# Fitting a nanobody to a CatB-related O-acetyltransferase

How does a binder cover exposed nonpolar side chains while satisfying the charges right beside them? That was the problem posed by a site on the CatB-related O-acetyltransferase of Enterocloster lavalensis, where valines and aromatic rings lay near arginine and lysine. Every structure and binding effect described here was computed, and none was measured.

The target sequence was: MNNDTVPYGKVTIGNDVWIGQYAVILPSCKHIGDGAVIGAGSIVTKDVPDYAVVVGNPAKIRKYRYTEEQIQQIKATRWWDWDVEYLKKNASALSDLELLLALSSQKHPE

The starting binder, a 125-residue nanobody, was: EVQLVESGGGLVQPGGSLRLSCAASGFILSLADIAWFRQAPGKEREGVSGIDAKDGSTYYADSVKGRFTISSDNAKNTVYLQMNSLRPEDTAVYYCARMMFVDSDYLSPLDAKYWGKGTLVTVSS

Here is the predicted structure of the unmutated complex.
Amino acid sequence: MNNDTVPYGKVTIGNDVWIGQYAVILPSCKHIGDGAVIGAGSIVTKDVPDYAVVVGNPAKIRKYRYTEEQIQQIKATRWWDWDVEYLKKNASALSDLELLLALSSQKHPE
Amino acid sequence: EVQLVESGGGLVQPGGSLRLSCAASGFILSLADIAWFRQAPGKEREGVSGIDAKDGSTYYADSVKGRFTISSDNAKNTVYLQMNSLRPEDTAVYYCARMMFVDSDYLSPLDAKYWGKGTLVTVSS
């Protein structure tokens, strides 16, 4: 028996993803990157890059949440390597750039 | 905590002007998307105007283009809506919202993250 439990096959969804109301993710989408935003009512047919905002039917990239430099700062935190319990306590940081960068500059468990 | 406080509403005659303010706290405006929505009695909340404070791109509903101007003052963490040539049809409670995004062709209340409590604008002779 197939192990797929999602209606549209297997998809990986990153952290801090916003999926708008009435959005549809088609089986052709295999990955939705960290920080992605899918606008309400959008039909996602392809992978969504990290921090991309996609809208429409078919959904297309309209913009990125942050500049390339800011995205590089976020990636430099390597927040995906941080201790899970620490991340749970500080989950709001994954949607707040300044808080994330401040926590990254502090000593934190990994 | 995120707060959005609208001000500047009031009673004005047709053809008049008002400037609404949305004072933001709990986040950095220059990294955010902000929009104005309005809700007239018996109607659904509709998008009026939005701004991506990061790059200055804006949205205007067709019904307000050329009459309303959205702007931001990042130093004051405040977004403004200058409303000129007001009509009775502009009568509504105006809400400021922090958006997940603002796009030049699209603005939906379903994409709002946080809402202010609103300020009433009445356009009547």

Residues were numbered sequentially along each chain, without an antibody scheme. The binder's CDR3 loop lay across the nonpolar surface, while acidic residues from all three CDR loops paired with target Arg62 or Lys63. At each step, a script mutated the best design so far, which we will call the template.

## 1. K54R + F101I + Y106W

Upon K54R + F101I + Y106W, the complex was predicted to form less readily. Binder Lys54 had rested on target Arg65, Phe101 on the target's valine patch, and Tyr106 on target Val55 and the Ala40 backbone. Isoleucine may have covered the patch less well, but the variant could not be placed reliably, and no mutation was isolated.

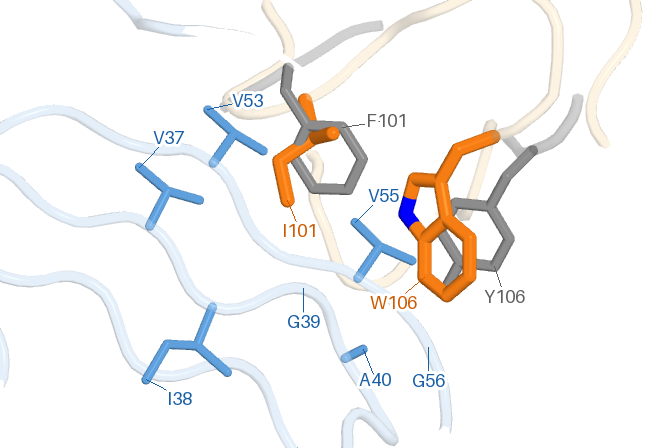
F101I and Y106W, laid onto the earlier pose near target Val37, Ala40, Val53 and Val55, with old side chains gray, new ones orange and target residues blue. Only one of the repeated predictions is pictured each time, with dashes for its possible hydrogen bonds; the text counts only contacts that most of the models share.

## 2. Y106H

For Y106H, predicted affinity came back flat, and the template stayed. Histidine at this CDR3 position still leaned on target Val55 but lost tyrosine's hydrogen bond to the target's Ala40 backbone. That bond apparently added little, perhaps because water could replace it.

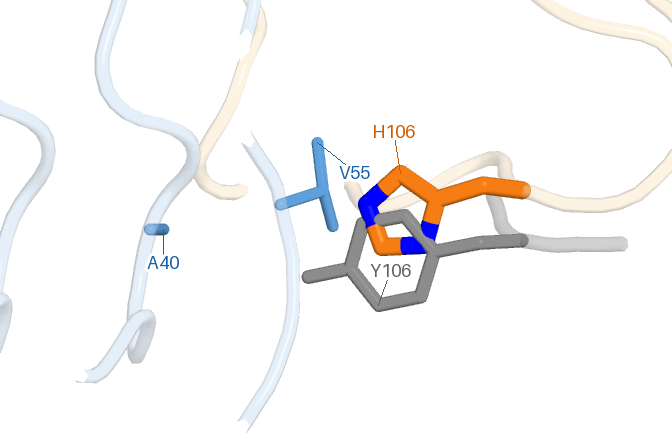
Y106H beside target Ala40 and Val55.

## 3. I28K + L110T + K113H

I28K + L110T + K113H was a loss for predicted binding. Binder Ile28 had touched target Glu98, Leu110 had covered target Tyr22 and Ala40, and binder Lys113 had no lasting partner. No dependable pose emerged, so poorer packing by the smaller, more polar threonine was only one possible cause.

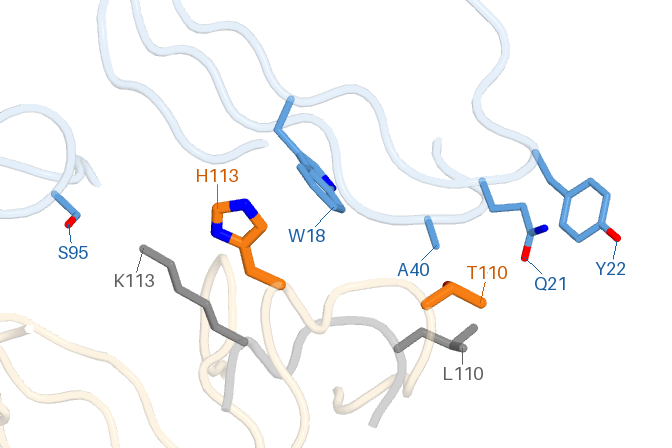
L110T and K113H with target Trp18, Gln21, Tyr22, Ala40 and Ser95.

## 4. D103W

When we turn to D103W, the computed result was a large loss relative to the template. Asp103 in CDR3 had formed a salt bridge with target Arg62. Tryptophan removed the charge and added a broad, rigid ring that may not have fitted, although the variant's position was too uncertain to tell.

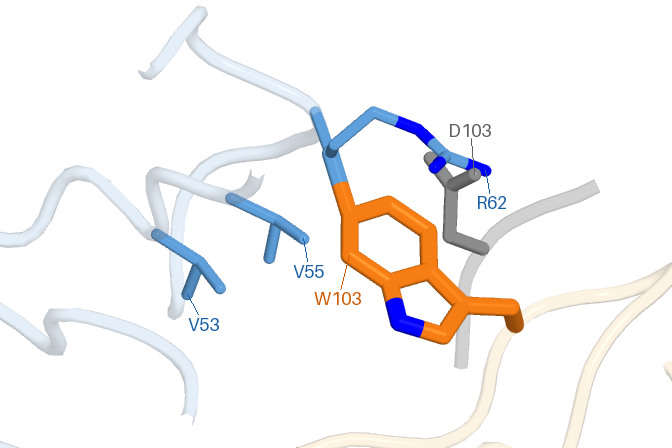
D103W near target Val53, Val55 and Arg62.

## 5. L31G + L110R + D111S

L31G + L110R + D111S seemed to hurt modelled binding badly. Binder Leu31 had only grazed target Glu98, but Leu110 had packed against target Tyr22, and Asp111 had hydrogen-bonded to the target's Ala40 backbone. Disturbing these CDR3 neighbours together plausibly loosened the loop, though there was no trustworthy structure to confirm it.

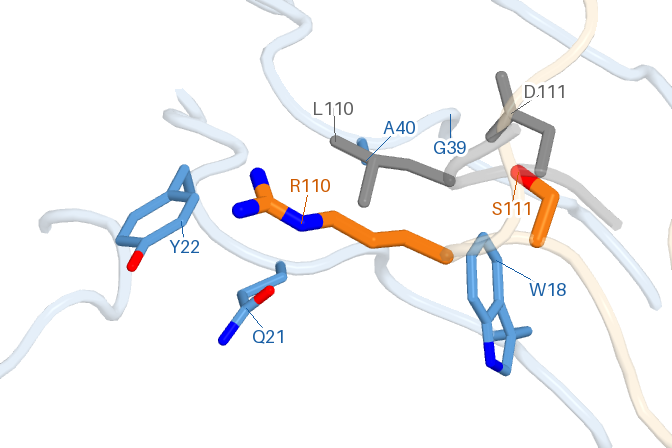
L110R and D111S near target Trp18, Tyr22, Gly39 and Ala40.

## 6. K54E + M100E + D111N

With K54E + M100E + D111N, the complex was expected to form far less readily. The mutations reversed a charge beside target Arg65, replaced a methionine lying on target Trp18 and Val37, and neutralized a partner of the target's Ala40 backbone. Burying glutamate against nonpolar groups is costly, but with the pose unresolved, any of these could have contributed.

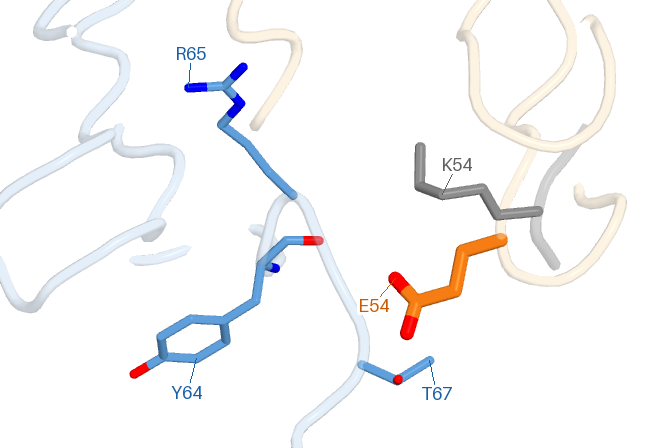
K54E, laid onto the earlier pose near target Tyr64, Arg65 and Thr67.

## 7. D105A

The affinity prediction for D105A was level, so the starting design remained the template. In CDR3, a salt bridge to target Arg62 gave way to a glancing contact. Binder Asp103 had also paired with that arginine, which may have made the bridge from Asp105 dispensable.

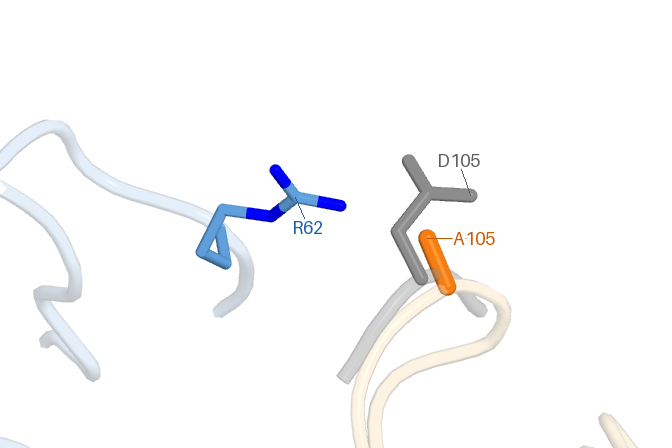
D105A beside target Arg62.

## 8. M100F

M100F was a gain for predicted binding and entered the template. Methionine in CDR3 had touched target Trp18 and Val37, whereas phenylalanine settled on Trp18. Elsewhere, binder Arg98 gained a hydrogen bond to the backbone of target Ser95. A rigid aromatic ring probably suited the tryptophan better than a flexible chain did.

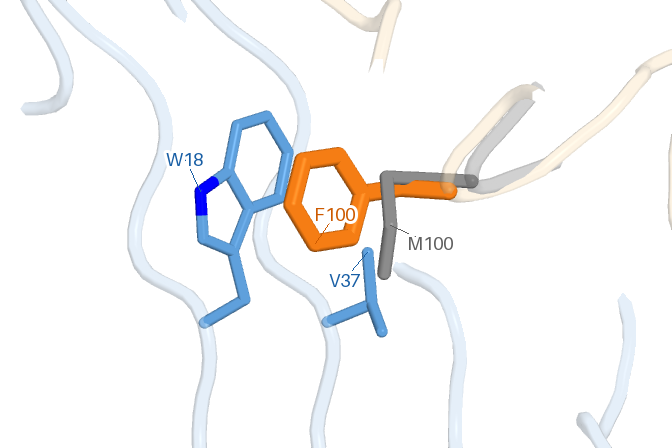
M100F with target Trp18 and Val37.

## 9. D52M

Binding was next computed for D52M, and it fell far below the template's. Asp52 in CDR2 had made a salt bridge with target Lys63, and the methionine variant found no convincing pose. This single mutation suggested that the lysine needed a charged partner here, which a nonpolar chain could not supply.

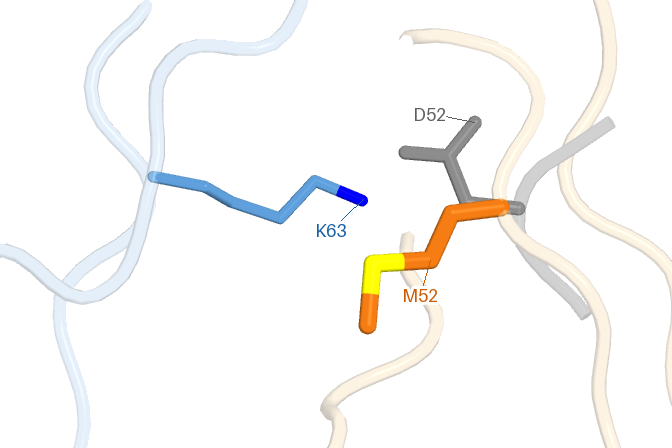
D52M beside target Lys63.

## 10. F27W + I28S + D33E

F27W + I28S + D33E appeared to help modelled binding, and all three CDR1 mutations were carried forward. Binder Trp27 packed against target Ser95, where phenylalanine had only skimmed target Asp96. Binder Ser28 gave up isoleucine's contact with target Glu98, and Glu33 kept the salt bridge to target Lys63 with a longer reach.

Binder Lys54 also gained contacts with target Tyr66 and the Arg65 backbone, while binder Arg98 lost its hydrogen bond. The loops may have seated better overall, but no single mutation could claim the credit.

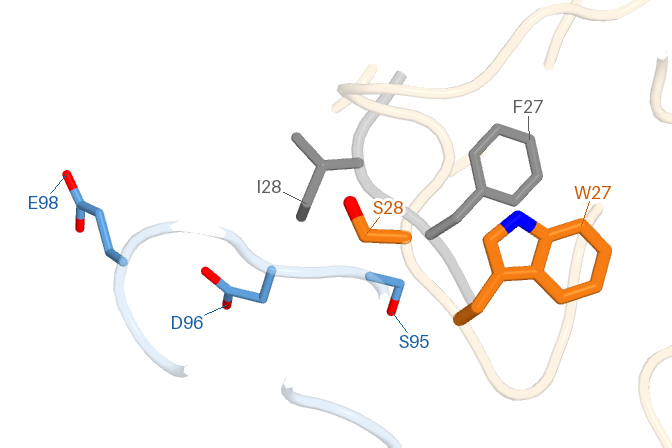
I28S and F27W near target Ser95, Asp96 and Glu98.

## 11. D111F

After D111F, the modelled complex formed much less readily. Asp111 in CDR3 had touched target Trp18 and hydrogen-bonded to the Ala40 backbone. Phenylalanine lay against target Gly39 and Val55 instead, and binder Trp27 and Lys54 lost contacts. New nonpolar packing apparently could not replace a small polar anchor.

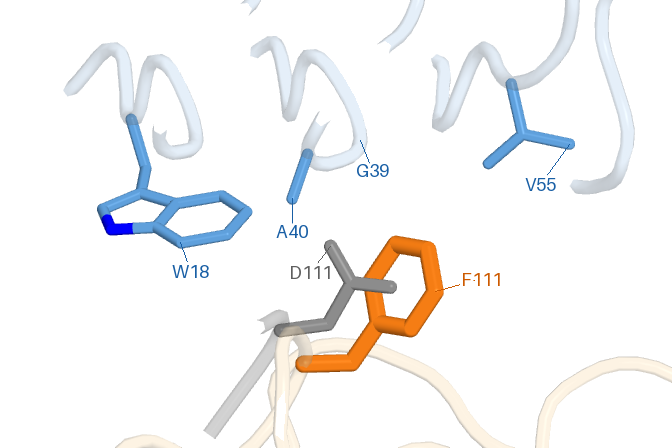
D111F among target Trp18, Gly39, Ala40 and Val55.

## 12. G26R

G26R registered as flat in predicted affinity and was not kept. Neither glycine nor arginine at this CDR1 position engaged the target consistently. Binder Arg98 regained its hydrogen bond to the target's Ser95 backbone, without evident benefit.

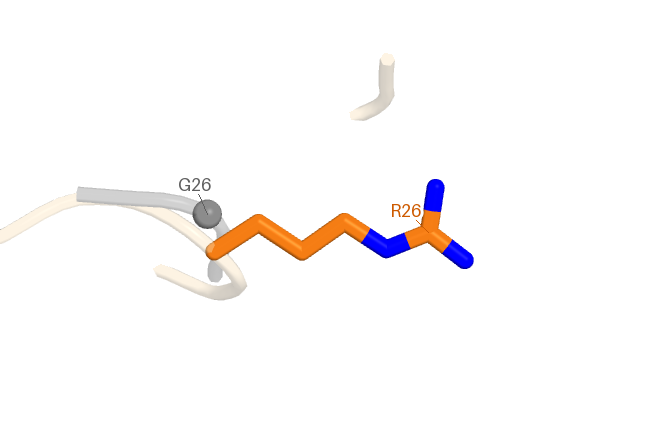
G26R, with the old binder laid onto the new pose and no target residue near enough to draw.

## 13. D52N + V102E + D103I

D52N + V102E + D103I was a heavy loss for computed binding. It removed binder acids paired with target Lys63 and Arg62, and altered binder Val102, whose backbone had bonded to Lys63. The new contacts could not be established. Losing Asp52 echoed step 9, so this result said little about isoleucine itself.

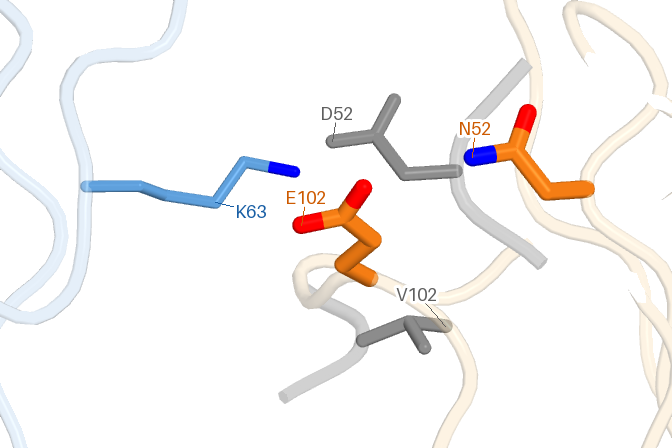
V102E and D52N around target Lys63.

## 14. D111Y

For the D111Y variant, the binding prediction was far poorer than for the template. Tyrosine retained both the contact with target Trp18 and a hydrogen bond to the Ala40 backbone. Yet the pose shifted, separating binder Phe101 from target Gly39, Leu110 from target Tyr22, and Trp27 from target Ser95. Together with step 11, this suggested that small size or negative charge mattered beyond the hydrogen bond.

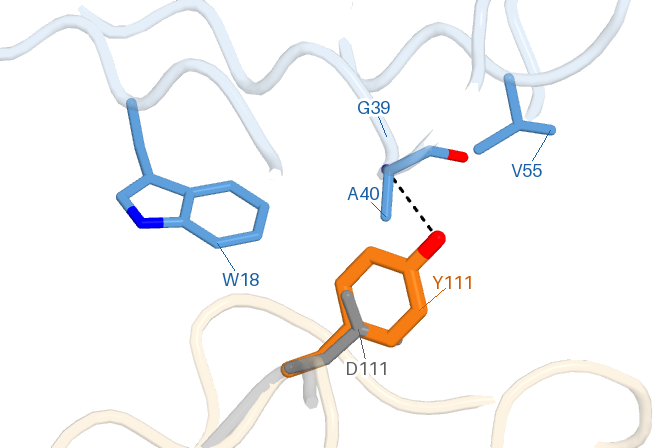
D111Y near target Trp18, Gly39, Ala40 and Val55, with the old binder laid onto the new pose.

## 15. K54Y

K54Y looked very damaging to predicted binding. Like lysine, tyrosine in CDR2 lay against target Arg65 and Tyr66, and it traded a hydrogen bond to the Arg65 backbone for bonds to target Gln70 and the Thr67 backbone. However, target Lys63 switched its salt bridge from binder Glu33 to Asp55, and binder Trp27 left target Ser95. Richer local contacts may have come at the expense of the wider fit.

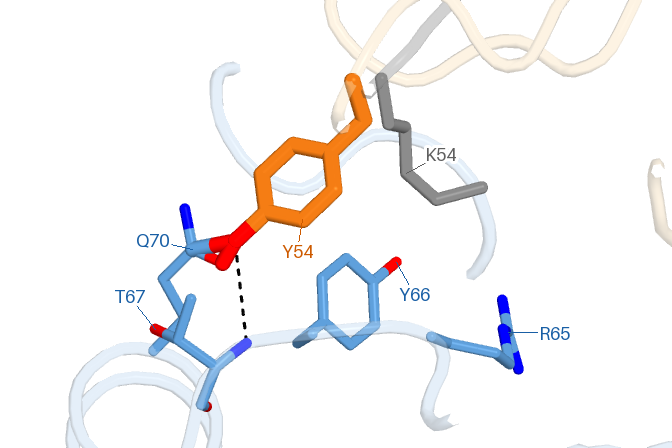
K54Y with target Arg65, Tyr66, Thr67 and Gln70.

## 16. D103L

Upon D103L, the complex was predicted to form more readily, and this became the template. The CDR3 salt bridge to target Arg62 was replaced by packing against target Val55, Arg62 and Lys63. The gain came even though binder Trp27 and Lys54 lost packing and Lys54 approached the like charge of target Lys63.

Arginine and lysine have long hydrocarbon stems, and leucine probably exploited them. The tryptophan of step 4, tried on an earlier template, may have been too bulky to do so.

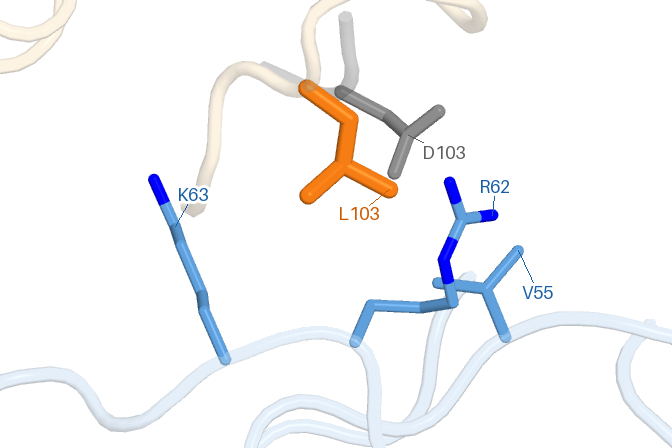
D103L against target Val55, Arg62 and Lys63.

## 17. S28T

With S28T, computed affinity held about level, and the template was retained. Ser28 in CDR1 had by now formed a backbone hydrogen bond to target Asp96, whereas threonine made no persistent contact. That bond seemed to contribute little.

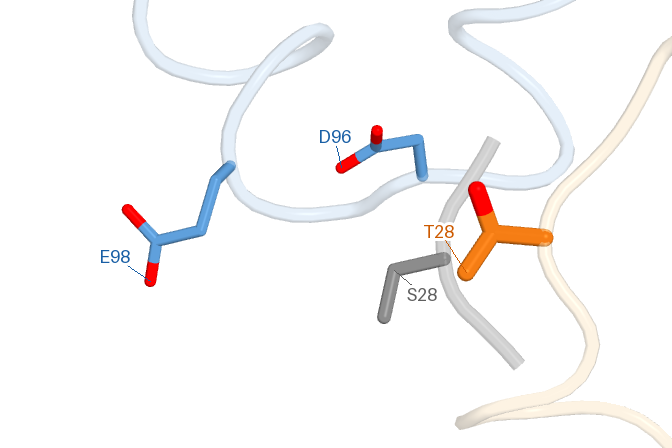
S28T near target Asp96 and Glu98.

## What the target asked of a binder

The best design came from step 16 and carried F27W + I28S + D33E + M100F + D103L. Its predicted binding was far better than that of the start, with moderate confidence in the modelled interface.

Its sequence was: EVQLVESGGGLVQPGGSLRLSCAASGWSLSLAEIAWFRQAPGKEREGVSGIDAKDGSTYYADSVKGRFTISSDNAKNTVYLQMNSLRPEDTAVYYCARMFFVLSDYLSPLDAKYWGKGTLVTVSS

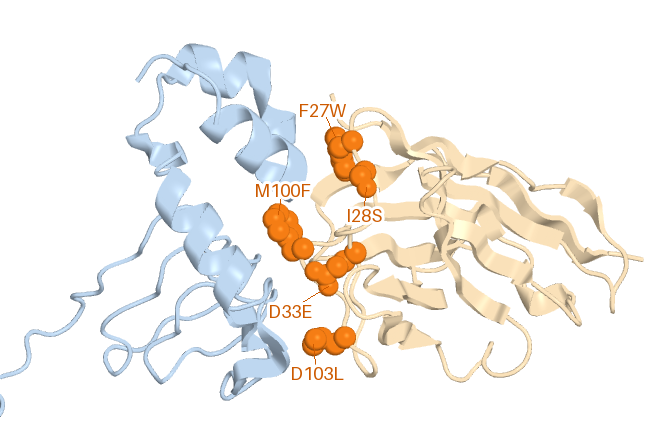
The whole final complex, with the target pale blue, the binder pale orange and side chains differing from the start as orange spheres.

The predictions favored a largely nonpolar CDR3: Phe100 against target Trp18, and a medium-sized leucine at position 103 against target Val55, Arg62 and Lys63. Binder Phe101 covered the valine patch and Leu110 met target Tyr22, although these were only mutated in combinations.

Around that packing, the predictions favored selected polar residues: binder Asp52 and an acid at position 33 facing target Lys63, and a compact Asp111 at the target's Ala40 backbone. Binder positions 26, 28, 105 and 106 tolerated the single mutations tried.

The changes to avoid in the binder were removing the acid at 52, or placing aromatic rings at 111, tryptophan at 103 or tyrosine at 54. In these models, extra nonpolar surface paid off only where it fitted and left the polar anchors in place.